# A nanobody against a conserved virulence factor B-like winged helix domain-containing protein

Target: MELQEGDKVDLIIGVQTALGYTVLINETYEGLLYNNEVFSDVEEGMKTYGYIKKIREDEKIDVSLRPQGFKNVIDEDVEKILRKLEEKGPLMLTDKSSPEAIKFRLQMSKKAFKRAVGSLYKQRKIQIFEDRIELIKKN

Starting nanobody, numbered sequentially: QVQLVESGGGLVQVGGSLRLSCVVSGSIPGIFLTGWYRQAPGKRREMVADIFVKYPPNYAGSVKGRFTISRDNAKKTSYLQMNNVKPEDTGVYYCRLFSSSLYWGQGTQVTVSS

Predicted complex (target, then binder):
């Protein structure tokens, strides 16, 4: 799973149930936005942003509309990854890479790497593969 | 209860056209995202095109200008029109939707031959 608690994600708001709204996270993962996390302005079919609140052991995902913690300076990590992709081509690192490999190649923590990659994916600047990350070609 | 059934796959010549269909069976409350993915042998499944409600379609760069996604809500059907097909378009094509849950179809084979 590529998501971490606290990550900012894209949400598509689905059908309301007794517990809350079903959501699609980053167009990939299913989740739940509990009714007690809905403060205003949420309706079925809405696209919005949210945050990973909890990833359960059974891989069920709870989300929130509020930030779940501190913010890192993601822009610096994002720029570093973009620079590597522009200069060297595909980056042979993924969320399954060891923290040591990531630190060696990028001089950043695995947590920071995952967050920066998530940001680039949201911006539609990269494609994520099982074994590598590539720039999305722009015309 | 809800099932996605793809059809329209098969053999097509380079430069030719093919239209894939995905029919939703069963009762669903609404469709917020409809998409098409493909997987070639030995490669990962990749997004080809999608439609999110109220937004223009989105396409993978490799198919932009050649493929068109559309849907007919009355028939609960999604279409992928494939024009000017290339050998690299060969693979299994899956439809996907999000409504009360995330659903995938079983896939339909597309083979591009010279």
């Amino acid at each position: 799973m590529e998501l971490q608690e606290g990550d900012k994600v894209d949400l598509i708001i689905g059908v309301q149930t007794a517990l809350g709204y079903t959501v699609l996270i980053n167009e990939t993962y299913e989740g739940l936005l509990y009714n007690n996390e809905v403060f205003s302005d949420v309706e079925e079919g809405m696209k919005t942003y949210g945050y990973i609140k909890k990833i359960r052991e059974d891989e069920k995902i709870d989300v929130s509309l509020r930030p779940q913690g501190f913010k890192n300076v993601i822009d610096e990590d994002v720029e570093k990854i973009l620079r590597k992709l522009e200069e060297k081509g595909p980056l042979m690192l993924t969320d399954k890479s060891s923290p040591e490999a990531i630190k060696f190649r990028l001089q950043m923590s695995k947590k920071a790497f995952k967050r920066a990659v998530g940001s680039l994916y949201k911006q539609r600047k990269i494609q994520i593969f099982e074994d590598r990350i590539e720039l999305i070609k722009k015309n | 209860q809800v099932q996605l059934v793809e059809s329209g796959g098969g053999l097509v010549q380079v430069g030719g056209s093919l239209r894939l269909s995905c029919v939703v069976s069963g009762s669903i409350p609404g469709i917020f995202l409809t998409g098409w993915y493909r997987q070639a042998p030995g490669k990962r499944r990749e997004m080809v095109a999608d439609i999110f409600v109220k937004y223009p379609p989105n396409y993978a760069g490799s198919v932009k200008g050649r493929f068109t996604i559309s849907r007919d809500n009355a028939k609960k059907t999604s279409y992928l029109q494939m024009n000017n097909v290339k050998p690299e378009d060969t693979g299994v094509y899956y439809c996907r939707l999000f409504s009360s849950s995330l659903y995938w179809g079983q896939g339909t084979q597309v083979t591009v031959s010279s």

Nothing here was made or tested; all structures and binding effects are predictions.

## CDR3 and the neighbouring loops

Problem. The binder's F98 packs against target I12, G14, V23 and L24. Its S101 and L102 hydrogen-bond to target E30, and L102 also contacts L24. How does F98L+S101D+L102I stack up against the starting design on predicted binding?

Solution. Far behind, with no reliable pose. A smaller residue 98 may underfill the hydrophobic patch, and D101 may repel E30, but these effects cannot be separated.

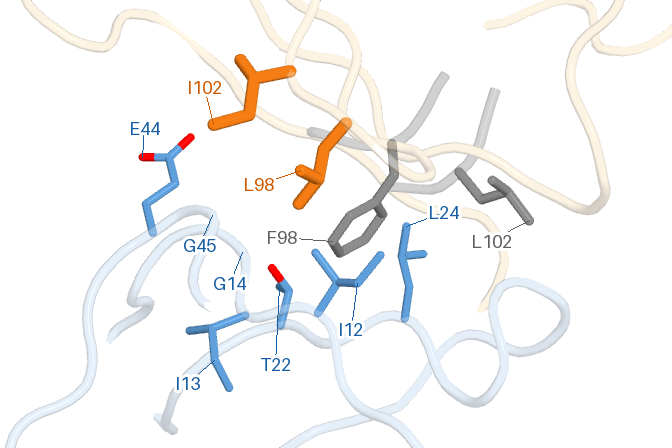
F98L and L102I near target I12, G14 and L24, with old side chains gray, new ones orange and target residues blue. Here and below, any dashes link polar atoms that lie close in one sampled model; some don't hold up in repeat predictions, and the text doesn't count them.

Problem. In CDR1, F32 covers target G14, V15, E44 and G45. Will F32N let the binder engage more strongly in the model?

Solution. No, less strongly, and its placement is uncertain. A small polar amide probably suits the exposed glycines and valine poorly.

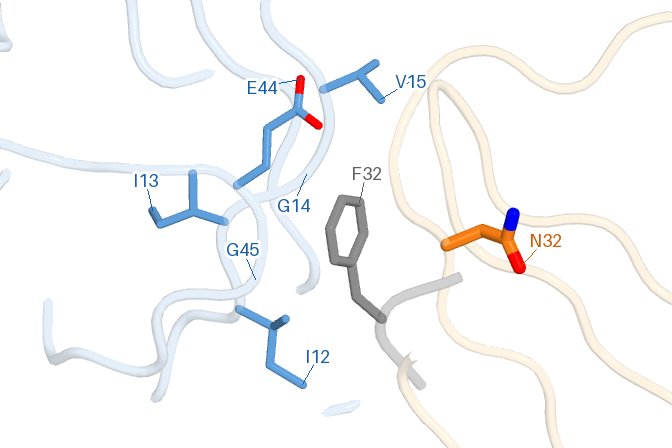
F32N near target G14, V15, E44 and G45.

Problem. F32L+S101Q+L102I alters that same ring and both partners of target E30. Is this mutant predicted to bind more tightly or more loosely?

Solution. Much more loosely, without a dependable pose. Two contact areas change together, so either could be responsible.

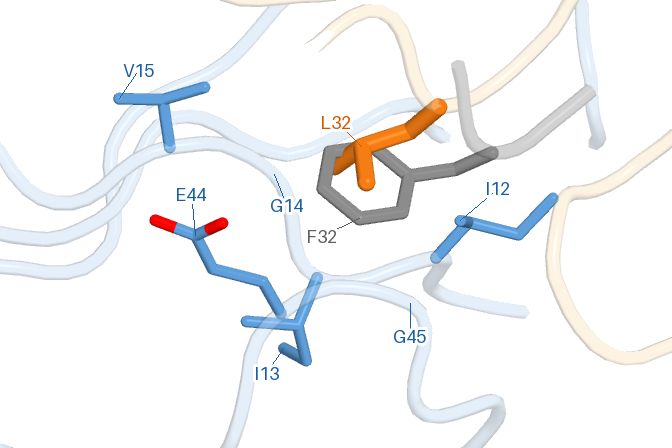
F32L near target G14, V15 and G45.

Problem. The binder's D50 lies near the like-charged target E27, V53 rests on G45, and R96 hydrogen-bonds to E27's backbone. Does D50Y+V53H+R96N improve predicted binding?

Solution. No, it makes it worse, and no convincing complex emerges. Any relief from repulsion may be outweighed by shortening R96 or adding bulky rings.

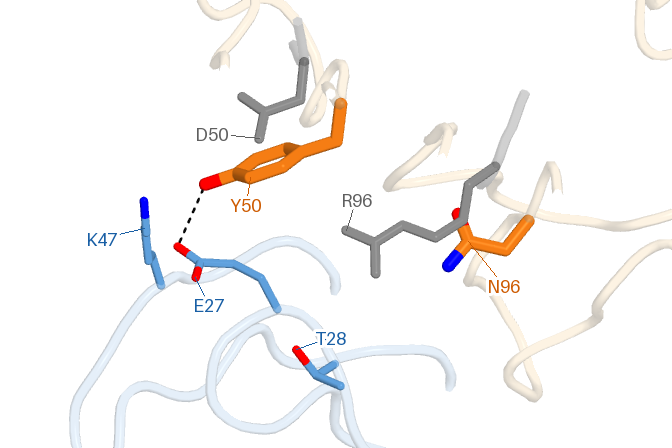
D50Y and R96N near target E27, T28 and K47.

Problem. L102 leans on target L24 and E30, and bonds to E30 through its backbone. Is predicted binding impaired by L102A?

Solution. Yes, severely, leaving no trustworthy pose. Alanine retains the backbone group, so the leucine side chain's packing probably matters.

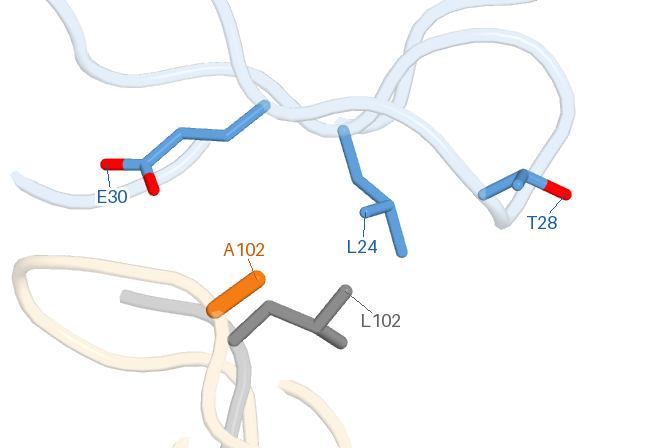
L102A near target L24, T28 and E30.

## The hydrophobic patch and its margins

Problem. F98 fills the patch around target I12 and L24, while the binder's Y55 grazes K47 and S99 brushes G14, V15 and T22. Where does Y55F+F98N+S99T stand in predicted binding?

Solution. Far behind the working design, still the original, and its pose is unresolved. Putting an amide on a greasy surface is a plausible cause, though it is not isolated.

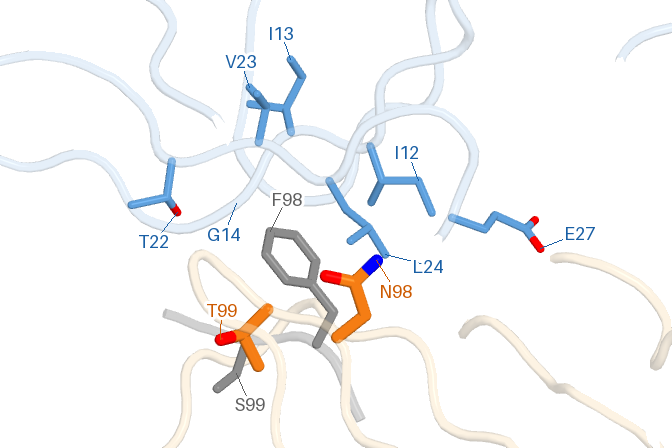
F98N and S99T, overlaid on the earlier pose, near target I12, T22 and L24.

Problem. The binder's L33 only lightly touches target I12 and L24. Should we expect stronger engagement from L33E?

Solution. No, far weaker, with no settled pose. So light a contact hardly explains this. The charge may be unwelcome between hydrophobic residues and near target E27, or may disturb the nanobody itself.

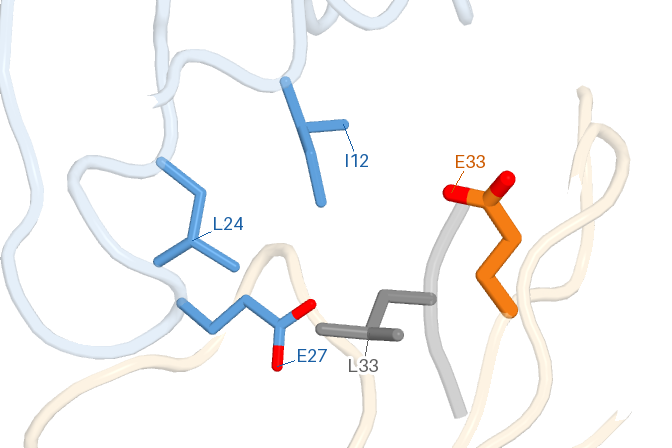
L33E, overlaid on the earlier pose, near target I12, L24 and E27.

Problem. R96P+F98S+S99R replaces the partner of target E27's backbone, the ring on the hydrophobic patch and a lightly touching serine. Is the predicted result tighter or looser?

Solution. Much looser, and the mutant cannot be placed reliably. Proline cannot donate arginine's hydrogen bond and serine covers little surface, so both may contribute.

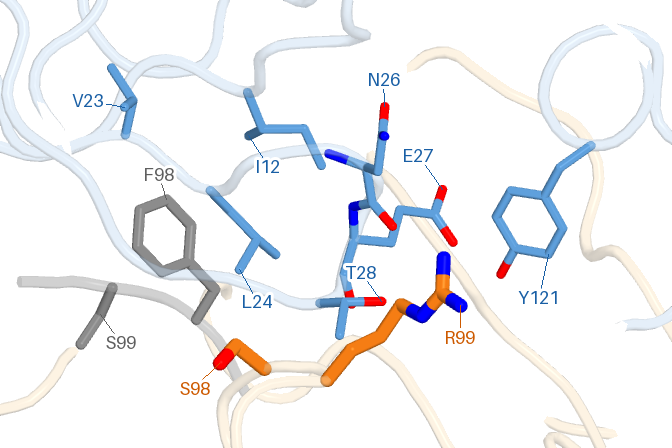
F98S and S99R, overlaid on the earlier pose, near target I12, L24 and E27.

Problem. The binder's P29 and S100 flank target V15, and F52 lies on I12 and K47. Does P29D+F52Q+S100F make it stick better in the model?

Solution. No, much worse, with no credible pose. Two nonpolar contacts become polar, and F100 may crowd V15.

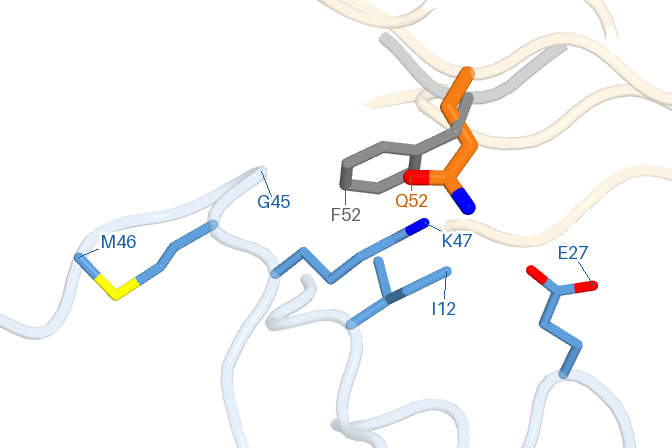
F52Q, overlaid on the earlier pose, near target I12, G45 and K47.

Problem. Return to F32, over target G14, V15, E44 and G45. Does F32L alone impair predicted binding?

Solution. Yes, greatly, and the pose is again uncertain. In this setting, the smaller leucine may offer too little surface to hold the loop down.

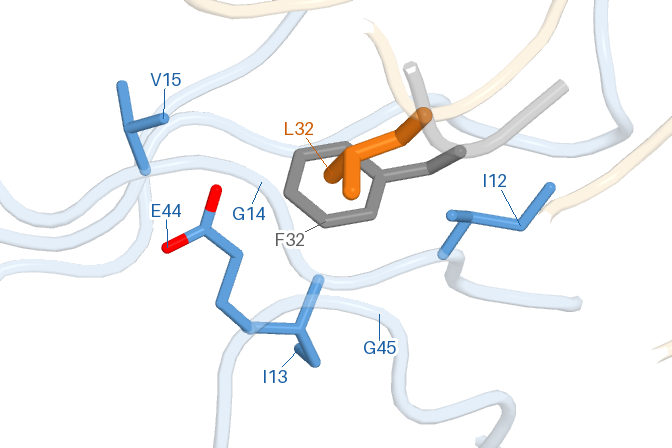
F32L near target G14, V15, E44 and G45.

## Around target V15, E44 and K47

Problem. The binder's G30 and N58 make no lasting target contact, while F32 covers the G14 and G45 surface. How does G30R+F32L+N58R compare on predicted binding?

Solution. It comes out ahead and becomes the working design. R30 forms a salt bridge with target E44, R58 forms one with E27, and L32 keeps the ring's partners. F52 gains contact with G45, S99 bonds backbone to backbone with V15, and S100's backbone bonds to T22. Since F32L alone fares badly, one or both arginines probably make the difference by anchoring the binder to acidic loops.

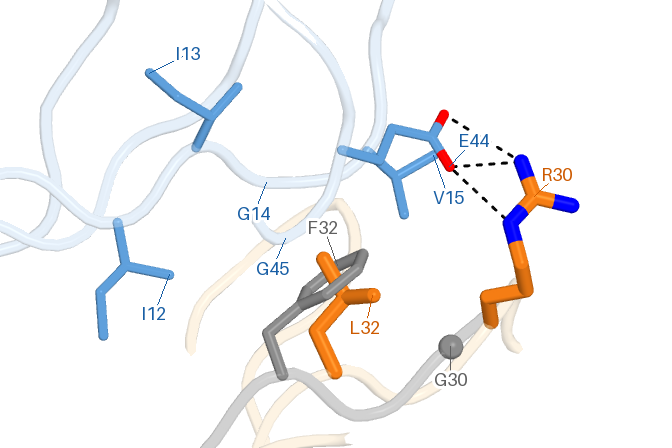
F32L and G30R near target G14, V15, E44 and G45.

Problem. L32 now occupies that surface, S99 bonds to target V15, and S100 touches V15 and bonds to T22. Will L32M+S99T+S100R strengthen modelled engagement?

Solution. No, it weakens it greatly. M32 keeps only G14 and E44, T99 bonds to T22 instead, and R100 shifts its packing to T17 and T22. V53 replaces F52 against G45, and S101 loses its bond to E30. All three mutated positions let go of V15, which may explain the cost.

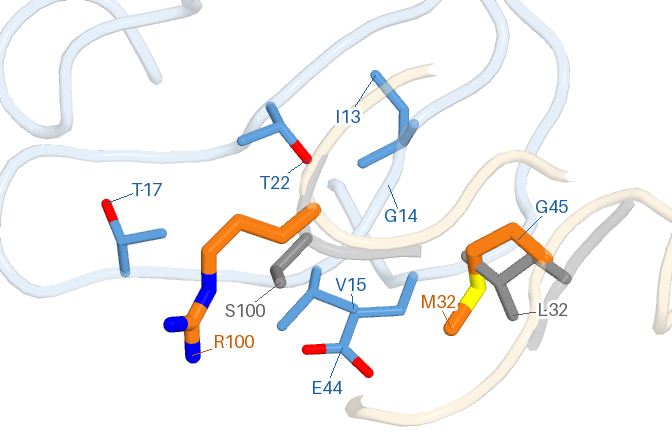
L32M and S100R near target V15, T17, T22 and E44.

Problem. In CDR2, F52 contacts target I12, G45 and K47. Is F52L predicted to be tighter or looser than the working design?

Solution. Tighter, and it is carried forward. L52 keeps all three partners, and Y55 gains a hydrogen bond to K47's backbone. Perhaps the smaller hydrophobe lets the loop settle closer, outweighing R58's new proximity to the positive K47 and L102's lost packing on E30.

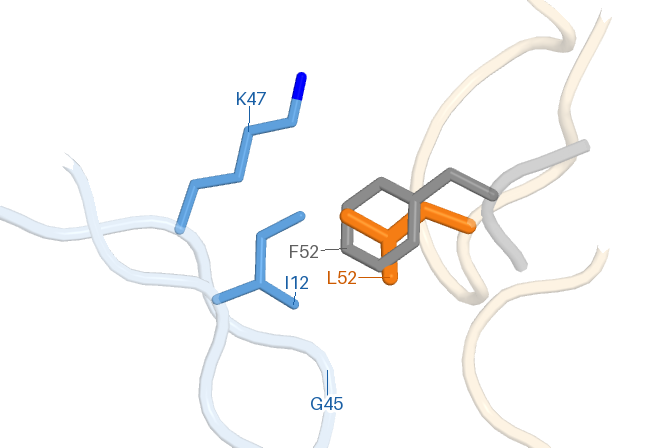
F52L near target I12, G45 and K47.

Problem. R30 pairs with target E44, L32 covers the neighbouring glycines and V15, and S101 now just grazes T22 and E30. Does R30Q+L32P+S101D improve predicted binding?

Solution. No, it is far worse, with no clear pose. Glutamine cannot form the salt bridge, proline may distort CDR1, and aspartate brings negative charge toward E30.

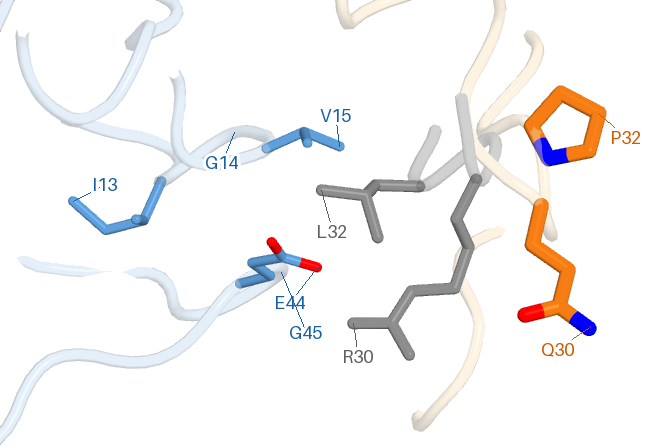
L32P and R30Q, overlaid on the earlier pose, near target V15, E44 and G45.

Problem. L32 sits on target G14, V15, E44 and G45. Does restoring the ring with L32F impair predicted binding?

Solution. Yes. F32 touches the same residues and L102 regains its E30 packing, but L52 leaves G45, and the S99 and S100 bonds to V15 and T22 disappear. The ring may prop the binder away from the strands. The preference seen in the starting design has reversed, so it depends on the surrounding residues.

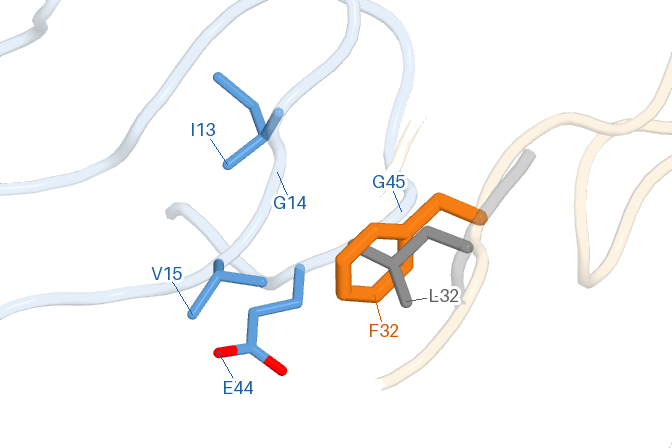
L32F near target G14, V15, E44 and G45.

Problem. L52 rests against target I12, G45 and K47. How does L52Q measure up to the working design in the prediction?

Solution. It falls behind. Q52 hydrogen-bonds to K47, but the packing goes, as does Y55's bond to K47's backbone. The new polar contact apparently cannot repay those losses.

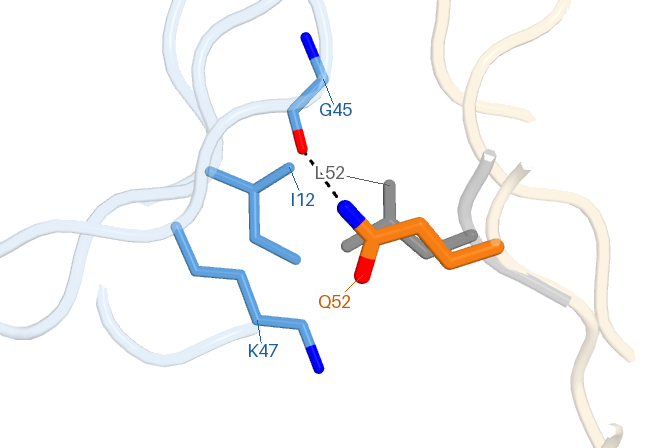
L52Q near target I12, G45 and K47.

## What this target wants

The best design, G30R+F32L+F52L+N58R, has a confidently modelled interface and is predicted to bind far better than the start.

Final sequence: QVQLVESGGGLVQVGGSLRLSCVVSGSIPRILLTGWYRQAPGKRREMVADILVKYPPRYAGSVKGRFTISRDNAKKTSYLQMNNVKPEDTGVYYCRLFSSSLYWGQGTQVTVSS

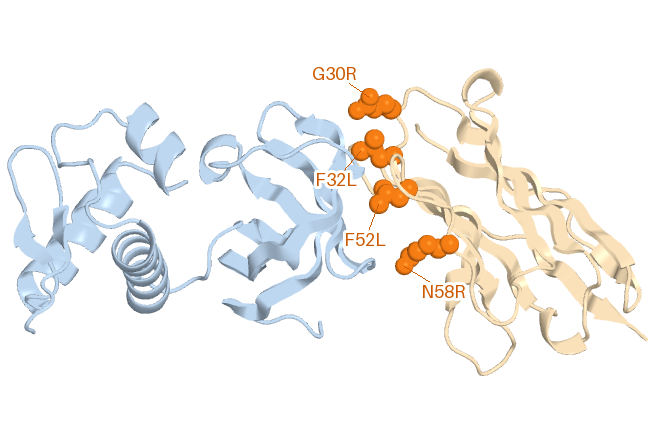
The final complex, with the target pale blue, the binder pale orange and mutated side chains as orange spheres.

The predictions favor a hydrophobic centre. Keep the binder's F98 over target I12 and L24, although it is only ever changed alongside other residues, and keep L102 on L24. At position 52, leucine does better than phenylalanine or glutamine. At position 32, leucine is preferred with R30, L52 and R58 present, but phenylalanine is preferred in the original sequence.

Around that centre, they favor positive side chains facing the target's acids: R30 with E44, R58 with E27 and, in the final model, K54 with E43. They also favor keeping the hydrogen bonds from Y55, R96, S99, S100 and L102 to target K47, E27, V15, T22 and E30, respectively.

They argue against polar residues at 32 and 52, an acid at 33 and alanine at 102. Bulk at 99 and 100, an acid at 101 and substitutes for F98 also look risky, though that evidence comes only from combined mutations.